Student: The target is the TonB C-terminal domain-containing protein from Marinobacter similis: MASKAQQQSTGRASQERAGGTRGDAKSYFAKLMAWLHQHKDYPPELKKEKVQGVVVIKFSINQRGEVISASIKTGSGHASLDQAALDMLERANPVPPIPEAMARERLTLAIPVEYSLITR

The starting minibinder is: QDDDEYALYEYLLRKYARYLLEAKERAERAAASGDGSLKDAVIDLEVKREVFRKMFEIAKEEFSDKEFEEFLAQQ

A model of the two together, with the target as the first chain:
Amino acid sequence: MASKAQQQSTGRASQERAGGTRGDAKSYFAKLMAWLHQHKDYPPELKKEKVQGVVVIKFSINQRGEVISASIKTGSGHASLDQAALDMLERANPVPPIPEAMARERLTLAIPVEYSLITR
Amino acid sequence: QDDDEYALYEYLLRKYARYLLEAKERAERAAASGDGSLKDAVIDLEVKREVFRKMFEIAKEEFSDKEFEEFLAQQ
């Protein structure tokens, strides 16, 4: 079995951390989006009345995945959907931690939260 | 620092561009069939357009003008 520790102890390991940020970020964001989706609830009253829309939330997380700030960046036009998006984020807190390979202590992100009856 | 966030926004824009095309196709099928599903399909298409539009606004804030124009050229 080849020694992985020897390869990782060379300058290659440091270079891979610095040079792989884009790929590590892409993997992390896919995980983050899936995590938030698991905590999304469509308010039943609004779903029954076919109220649909898009909320853009802006939030910051620390390296441990704790949400340290959150706000509505762009509302949906429906206050109940806007609140549902913030409630989703609160239920999801903490989110997956920022991978060490990204070398970030903090991320500030703006994402859409879609409330639609045709799910895709 | 901004390269990481660009990865998120590029991912979301590509995802919602595909969803927008699918919503357009559903609305076209509903119009051709003449059944009662067209209203719902049109509303869904407008929601998908709104997601994509709002993602454009975010991307415009996060990308340089050159990066944003290059992304648009790929659409």

Tutor: All the structures and changes in binding here are computed predictions, not measurements.

Student: Does E50P reduce the binder's affinity for the target?

Tutor: Yes, predicted affinity falls sharply. The binder's Glu50, in its second helix, rests against the target's Val54, but with proline no reliable complex emerges. Proline lacks the backbone NH that a helix needs, so it probably distorts this stretch.

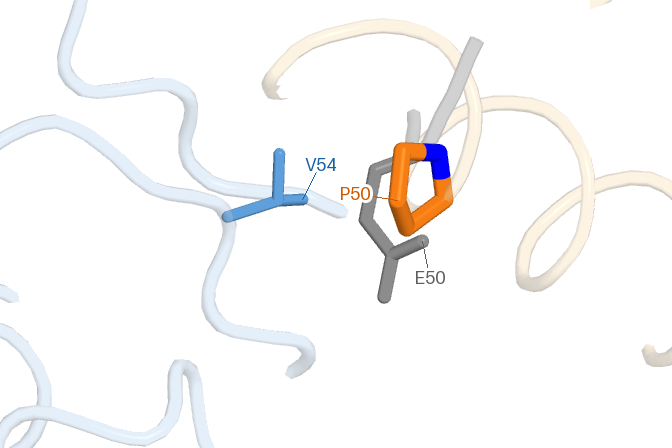
E50P overlaid on the parent's pose near target Val54, with the old side chain gray, the new one orange and target residues blue. Dashes in these pictures mark polar contacts in a single prediction; the text counts only contacts that most of the models share.

Student: Does R26Q/K54L reduce binding to the target?

Tutor: Yes, predicted binding drops greatly, and the pose becomes uncertain. The binder's Arg26 touches target Ile118, near the like-charged Arg120. Its Lys54 lies against target Val54, Val56 and Thr74 and hydrogen bonds to the backbones of Val54 and Gly75. Leucine's side chain cannot make those bonds, though either edit could be responsible.

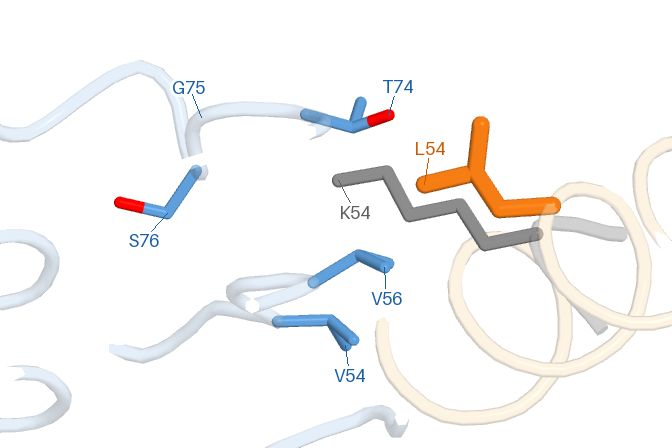
K54L overlaid on the parent's pose, with target Val54, Val56, Thr74 and Gly75.

Student: For D4M/Y9F, which way does binding move, if at all?

Tutor: Neither way, in the prediction. In the first helix, Met4 gives up Asp4's salt bridge to target Arg104 but lies against Ala25, Met102, Arg104 and Leu107. Phe9 loses Tyr9's hydrogen bond to the target's Ala110 backbone. Added nonpolar contact may offset the lost polar bonds.

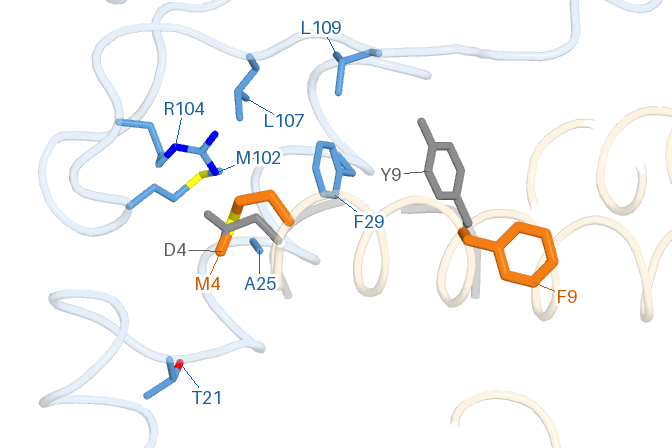
D4M/Y9F, with target Ala25, Met102, Arg104 and Leu107.

Student: Does D44V weaken the binder's affinity?

Tutor: No, computed affinity stays about the same. Valine keeps Asp44's contact with target Ile118 and removes a negative charge near target Glu114. That relief brings no evident gain, so the parent sequence is still the starting one.

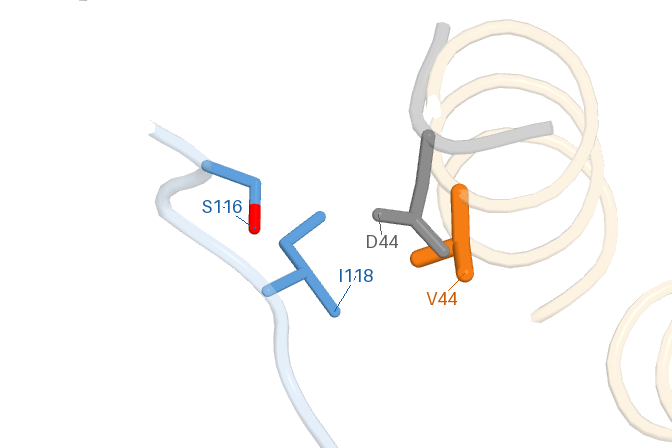
D44V, with target Ser116 and Ile118.

Student: Does V51T reduce binding?

Tutor: No, it increases predicted binding. The binder's Val51 sits against target Val54, Pro112 and Glu114. Threonine has nearly the same shape and keeps the Val54 and Pro112 contacts, while its hydroxyl hydrogen bonds to Glu114. It plausibly suits a spot where nonpolar surface meets a charge. V51T joins the parent sequence.

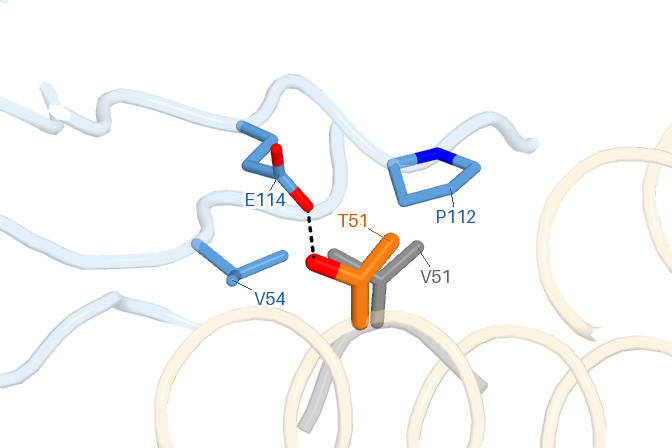
V51T, with target Val54, Pro112 and Glu114.

Student: What is the direction of any change with K54F?

Tutor: Steeply downward in the model, with no dependable placement of the binder. This time Lys54 changes alone. A rigid ring cannot replace a slender chain whose amine reaches the backbone of target Val54 and Gly75, which suggests that this site needs both reach and a hydrogen bond donor.

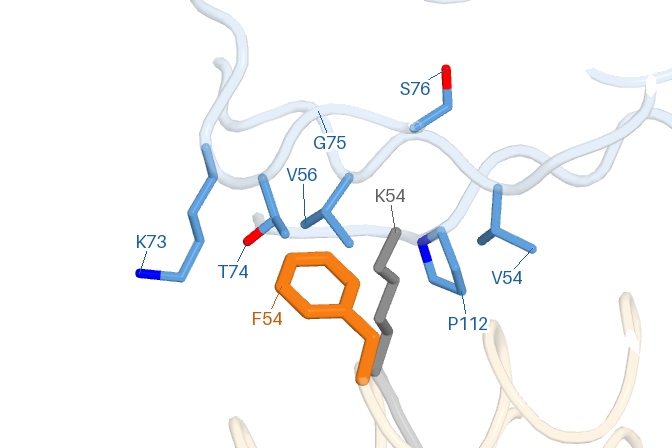
K54F overlaid on the parent's pose, with target Val54, Val56, Thr74 and Gly75.

Student: Does E50H lower affinity for the target?

Tutor: Yes, it lowers the expected affinity. His50 touches target Val54 as Glu50 does, but the binder's Lys54 loses its contact with that valine and its bonds to the Val54 and Gly75 backbones. Glu50, one helical turn away, may help hold the lysine in position.

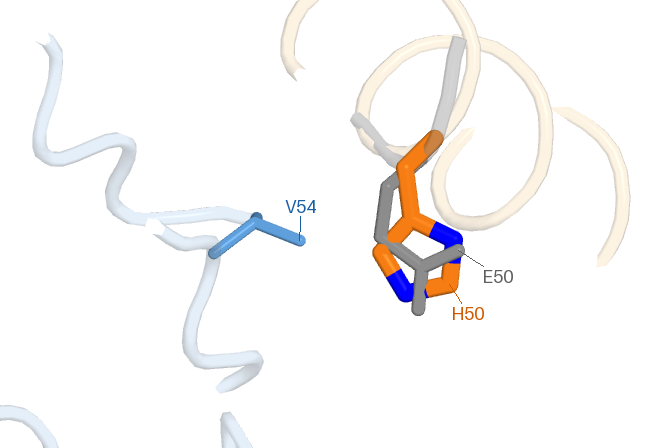
E50H, with target Val54.

Student: Does L8Y reduce binding to the target?

Tutor: No, predicted binding holds. The binder's Leu8 meets a hydrophobic patch formed by target Phe29, Met33 and Leu109. Tyrosine keeps Phe29 and Leu109, gives up Met33 and hydrogen bonds to the Ala110 backbone. Other contacts come and go without net benefit, and Leu8 stays.

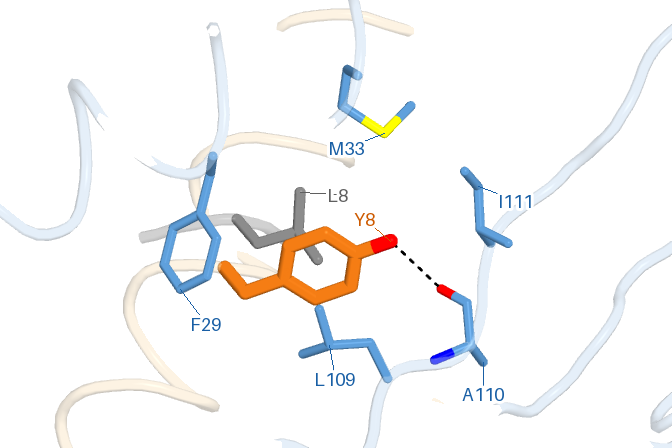
L8Y, with target Phe29, Met33, Leu109 and Ala110.

Student: For Y9S, which way does binding go?

Tutor: Downward: modelled binding deteriorates greatly. Ser9 loses Tyr9's bond to the target's Ala110 backbone, and the binder's Asp4 and Leu8 slip away from Ala25 and Met33, respectively. Phenylalanine also lacks that bond yet is tolerated alongside D4M, so the ring's bulk may matter more than its hydroxyl.

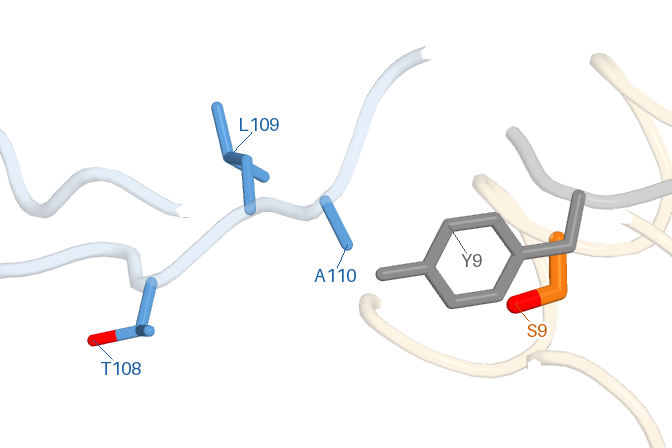
Y9S, with target Thr108, Leu109 and Ala110.

Student: Does K48W/Q74L reduce the binder's affinity?

Tutor: Yes, by a large predicted margin, and no trustworthy pose remains. The binder's Lys48 forms a salt bridge with target Glu114 and hydrogen bonds to Ser116 and the Ile118 backbone. Gln74, in the third helix, has no lasting target contact. Tryptophan crowding a polar site is the likelier cause, but the edits are not separated.

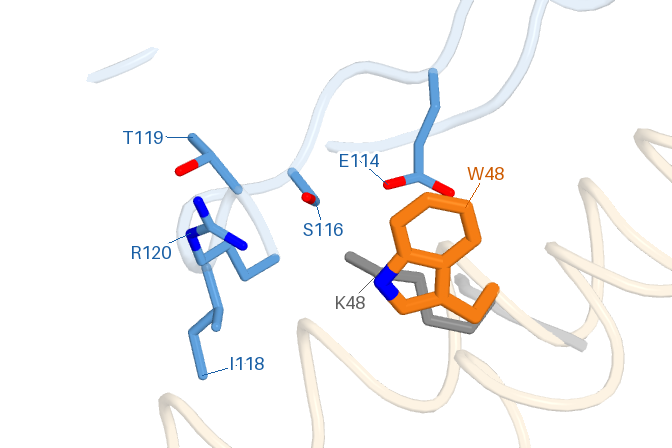
K48W overlaid on the parent's pose, with target Glu114, Ser116, Ile118 and Arg120.

Student: Does L8F weaken binding?

Tutor: No, computed binding holds. Phe8 keeps Leu8's contacts with target Phe29, Met33 and Leu109 and adds Ile111, which the binder's Leu12 stops touching. The patch seems to accept a ring without rewarding it.

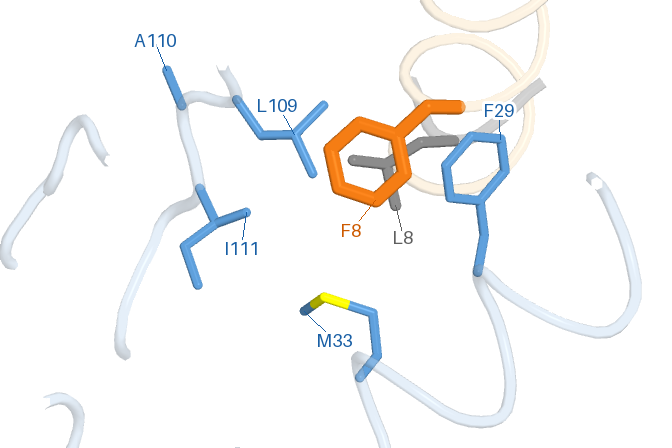
L8F, with target Phe29, Met33, Leu109 and Ile111.

Student: In which direction, if any, does Y11M/K48Q shift binding?

Tutor: Upward: predicted binding improves. The binder's Tyr11 only grazes target Met33, whereas the flexible, nonpolar Met11 settles against Phe29, Ala30 and Met33. Gln48 abandons the lysine's polar bonds and lies against target Arg120. Target Glu114 now hydrogen bonds to the binder's Tyr16 instead of Thr51. Neither edit can take sole credit, and both enter the parent sequence.

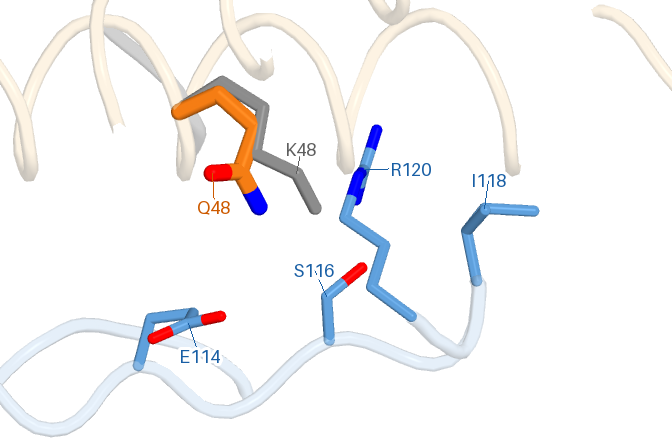
K48Q, with target Glu114, Ser116, Ile118 and Arg120.

Student: Does D40E reduce affinity for the target?

Tutor: No, it leaves predicted affinity about as it is. In this parent, Asp40 only brushes target Lys50, Leu117 and Ile118, and Glu40 brushes Leu117 and Ile118. Keeping the charge at such a peripheral position apparently changes little.

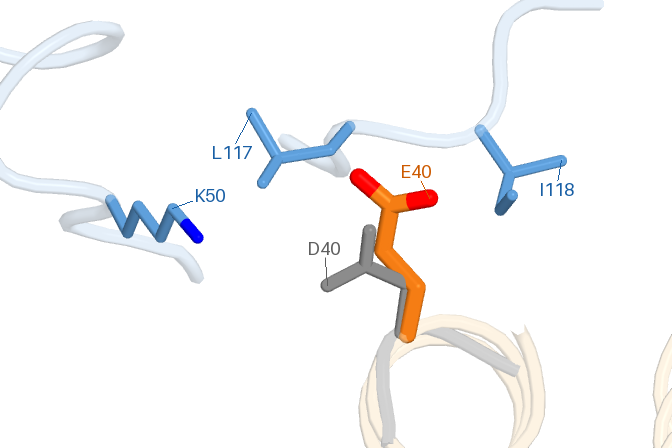
D40E, with target Lys50, Leu117 and Ile118.

Student: Does D4L/R53S reduce binding?

Tutor: Yes, expected binding falls steeply, and the binder has no convincing pose. Leucine cannot keep Asp4's salt bridge to target Arg104, but neither can the methionine tolerated earlier, so its branched shape may matter. The binder's Arg53 makes no stable target contact, yet replacing it could unsettle the second helix. The cause remains open.

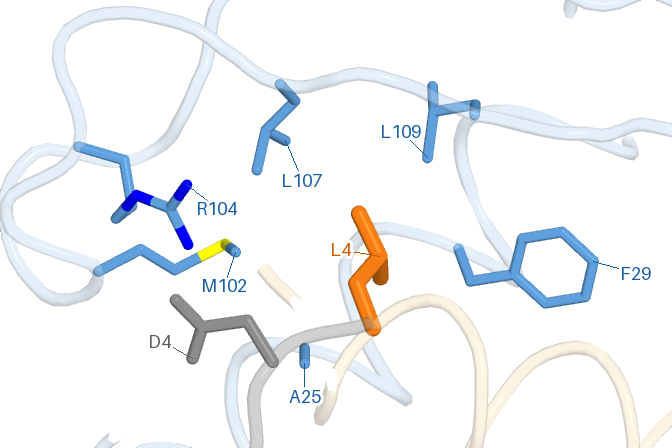
D4L overlaid on the parent's pose, with target Ala25, Met102 and Arg104.

Student: For R14P, what is the direction of any change?

Tutor: Strongly downward in the prediction. Neither arginine nor proline at binder position 14 steadily touches the target, and the small shifts elsewhere hardly explain the drop. Proline probably disrupts the first helix, which carries Leu8, Met11 and Leu12.

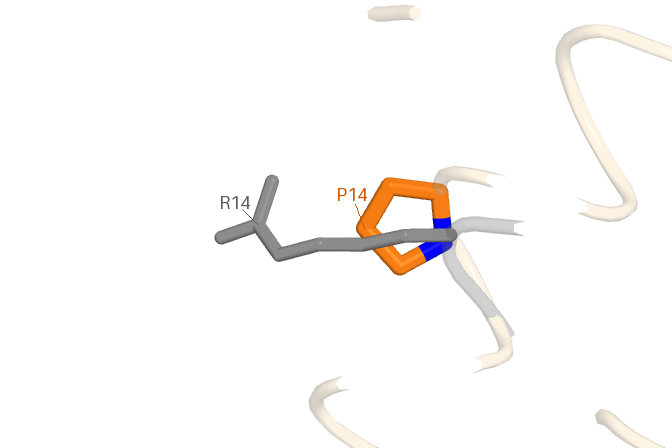
R14P, with no target residue close enough to be drawn.

Student: Does A7P/L8V reduce the binder's affinity?

Tutor: Yes, modelled affinity is much lower. Ala7 skims target Lys26, while Pro7 contacts both Arg22 and Lys26. The shorter Val8 keeps target Phe29 but loses Met33 and Leu109. An underfilled patch and a proline-strained helix could each contribute.

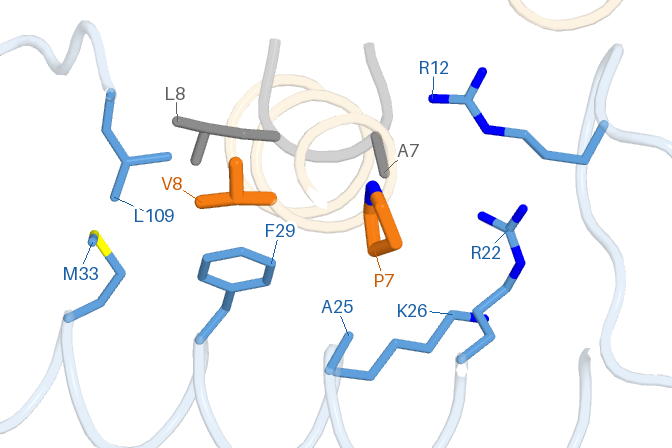
A7P/L8V, with target Arg22, Lys26, Phe29, Met33 and Leu109.

Student: Does I43K/V47I reduce binding to the target?

Tutor: No, predicted binding holds. Lys43 touches target Gln52 just as Ile43 does, and Ile47 adds Gln52 to Val47's contacts with Gly53 and Glu114. This part of the second helix seems permissive, but the parent sequence is unchanged.

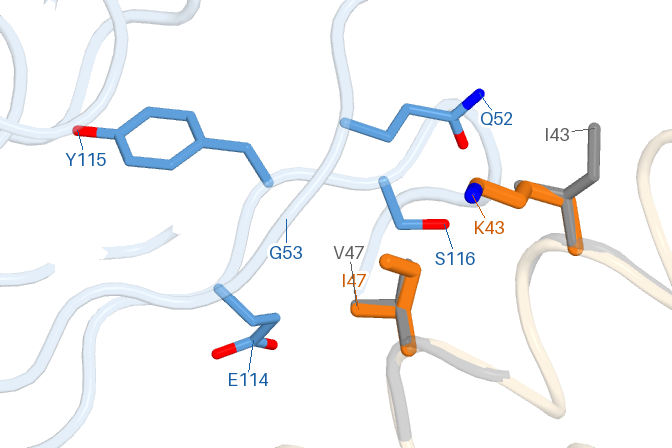
I43K/V47I, with target Gln52, Gly53 and Glu114.

Student: Which way does D4F move binding?

Tutor: Far downward in the model, leaving the complex poorly defined. Asp4 fits against target Ala25 and Met102 while pairing with Arg104. Phenylalanine removes the charge and may be too bulky and rigid to compensate as methionine seems to.

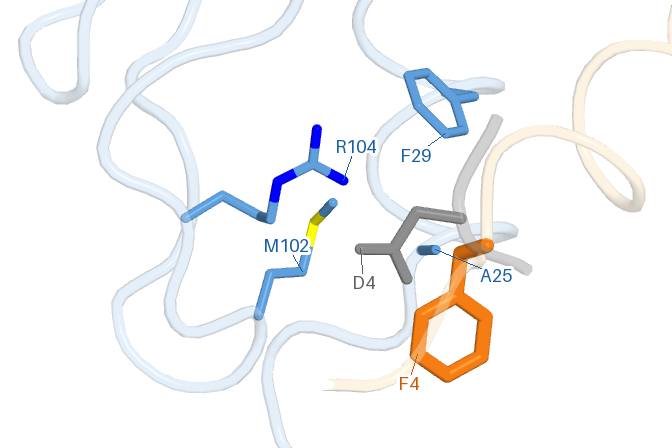
D4F overlaid on the parent's pose, with target Ala25, Met102 and Arg104.

Student: Does A41V/Q48K lower the binder's affinity?

Tutor: No, computed affinity is essentially unchanged. Val41 just reaches target Ile118, which Ala41 does not steadily touch. Lys48 regains its bonds to target Glu114, Ser116 and Ile118, and Glu114 switches from the binder's Tyr16 back to Thr51. The two arrangements look comparable, hinting that Met11 drives the earlier gain, although A41V clouds the comparison.

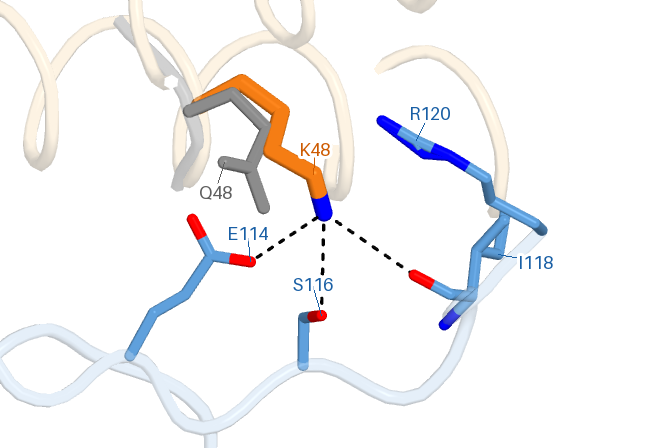
Q48K, with target Glu114, Ser116, Ile118 and Arg120.

Student: Which design comes out best overall?

Tutor: The one carrying Y11M/K48Q/V51T, which is predicted to bind better than the start and has a confidently modelled interface: QDDDEYALYEMLLRKYARYLLEAKERAERAAASGDGSLKDAVIDLEVQRETFRKMFEIAKEEFSDKEFEEFLAQQ

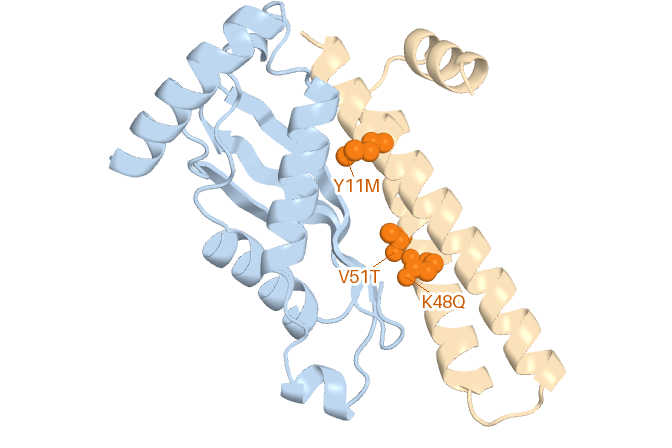
The final complex, with the target pale blue, the binder pale orange and side chains that differ from the start as orange spheres.

Student: What does this target want from a binder?

Tutor: The predictions favor two intact helices with different jobs. The first covers the target's hydrophobic surface around Phe29, Met33, Leu109 and Ile111 with Leu8, Met11 and Leu12. Position 8 accepts leucine or an aromatic ring, and position 9 appears to need a ring. Asp4 pairs with target Arg104, and methionine is the only replacement tolerated there, in combination with Y9F.

The second helix lies along the target's strands. The predictions favor Lys54 for reaching the backbone of target Val54 and Gly75, Glu50 beside it, and a small, polar Thr51 near target Pro112 and Glu114. That glutamate finds a partner in the binder's Tyr16, or in Thr51 and Lys48, and position 48 accommodates either glutamine or lysine. Binder positions 40, 43, 44 and 47 tolerate the substitutions tried.

The predictions argue against proline within either helix, phenylalanine at 4 or 54, serine at 9 and histidine at 50. Leucine at 4 or 54, valine at 8 and tryptophan at 48 are also suspect, though each appears only alongside another edit.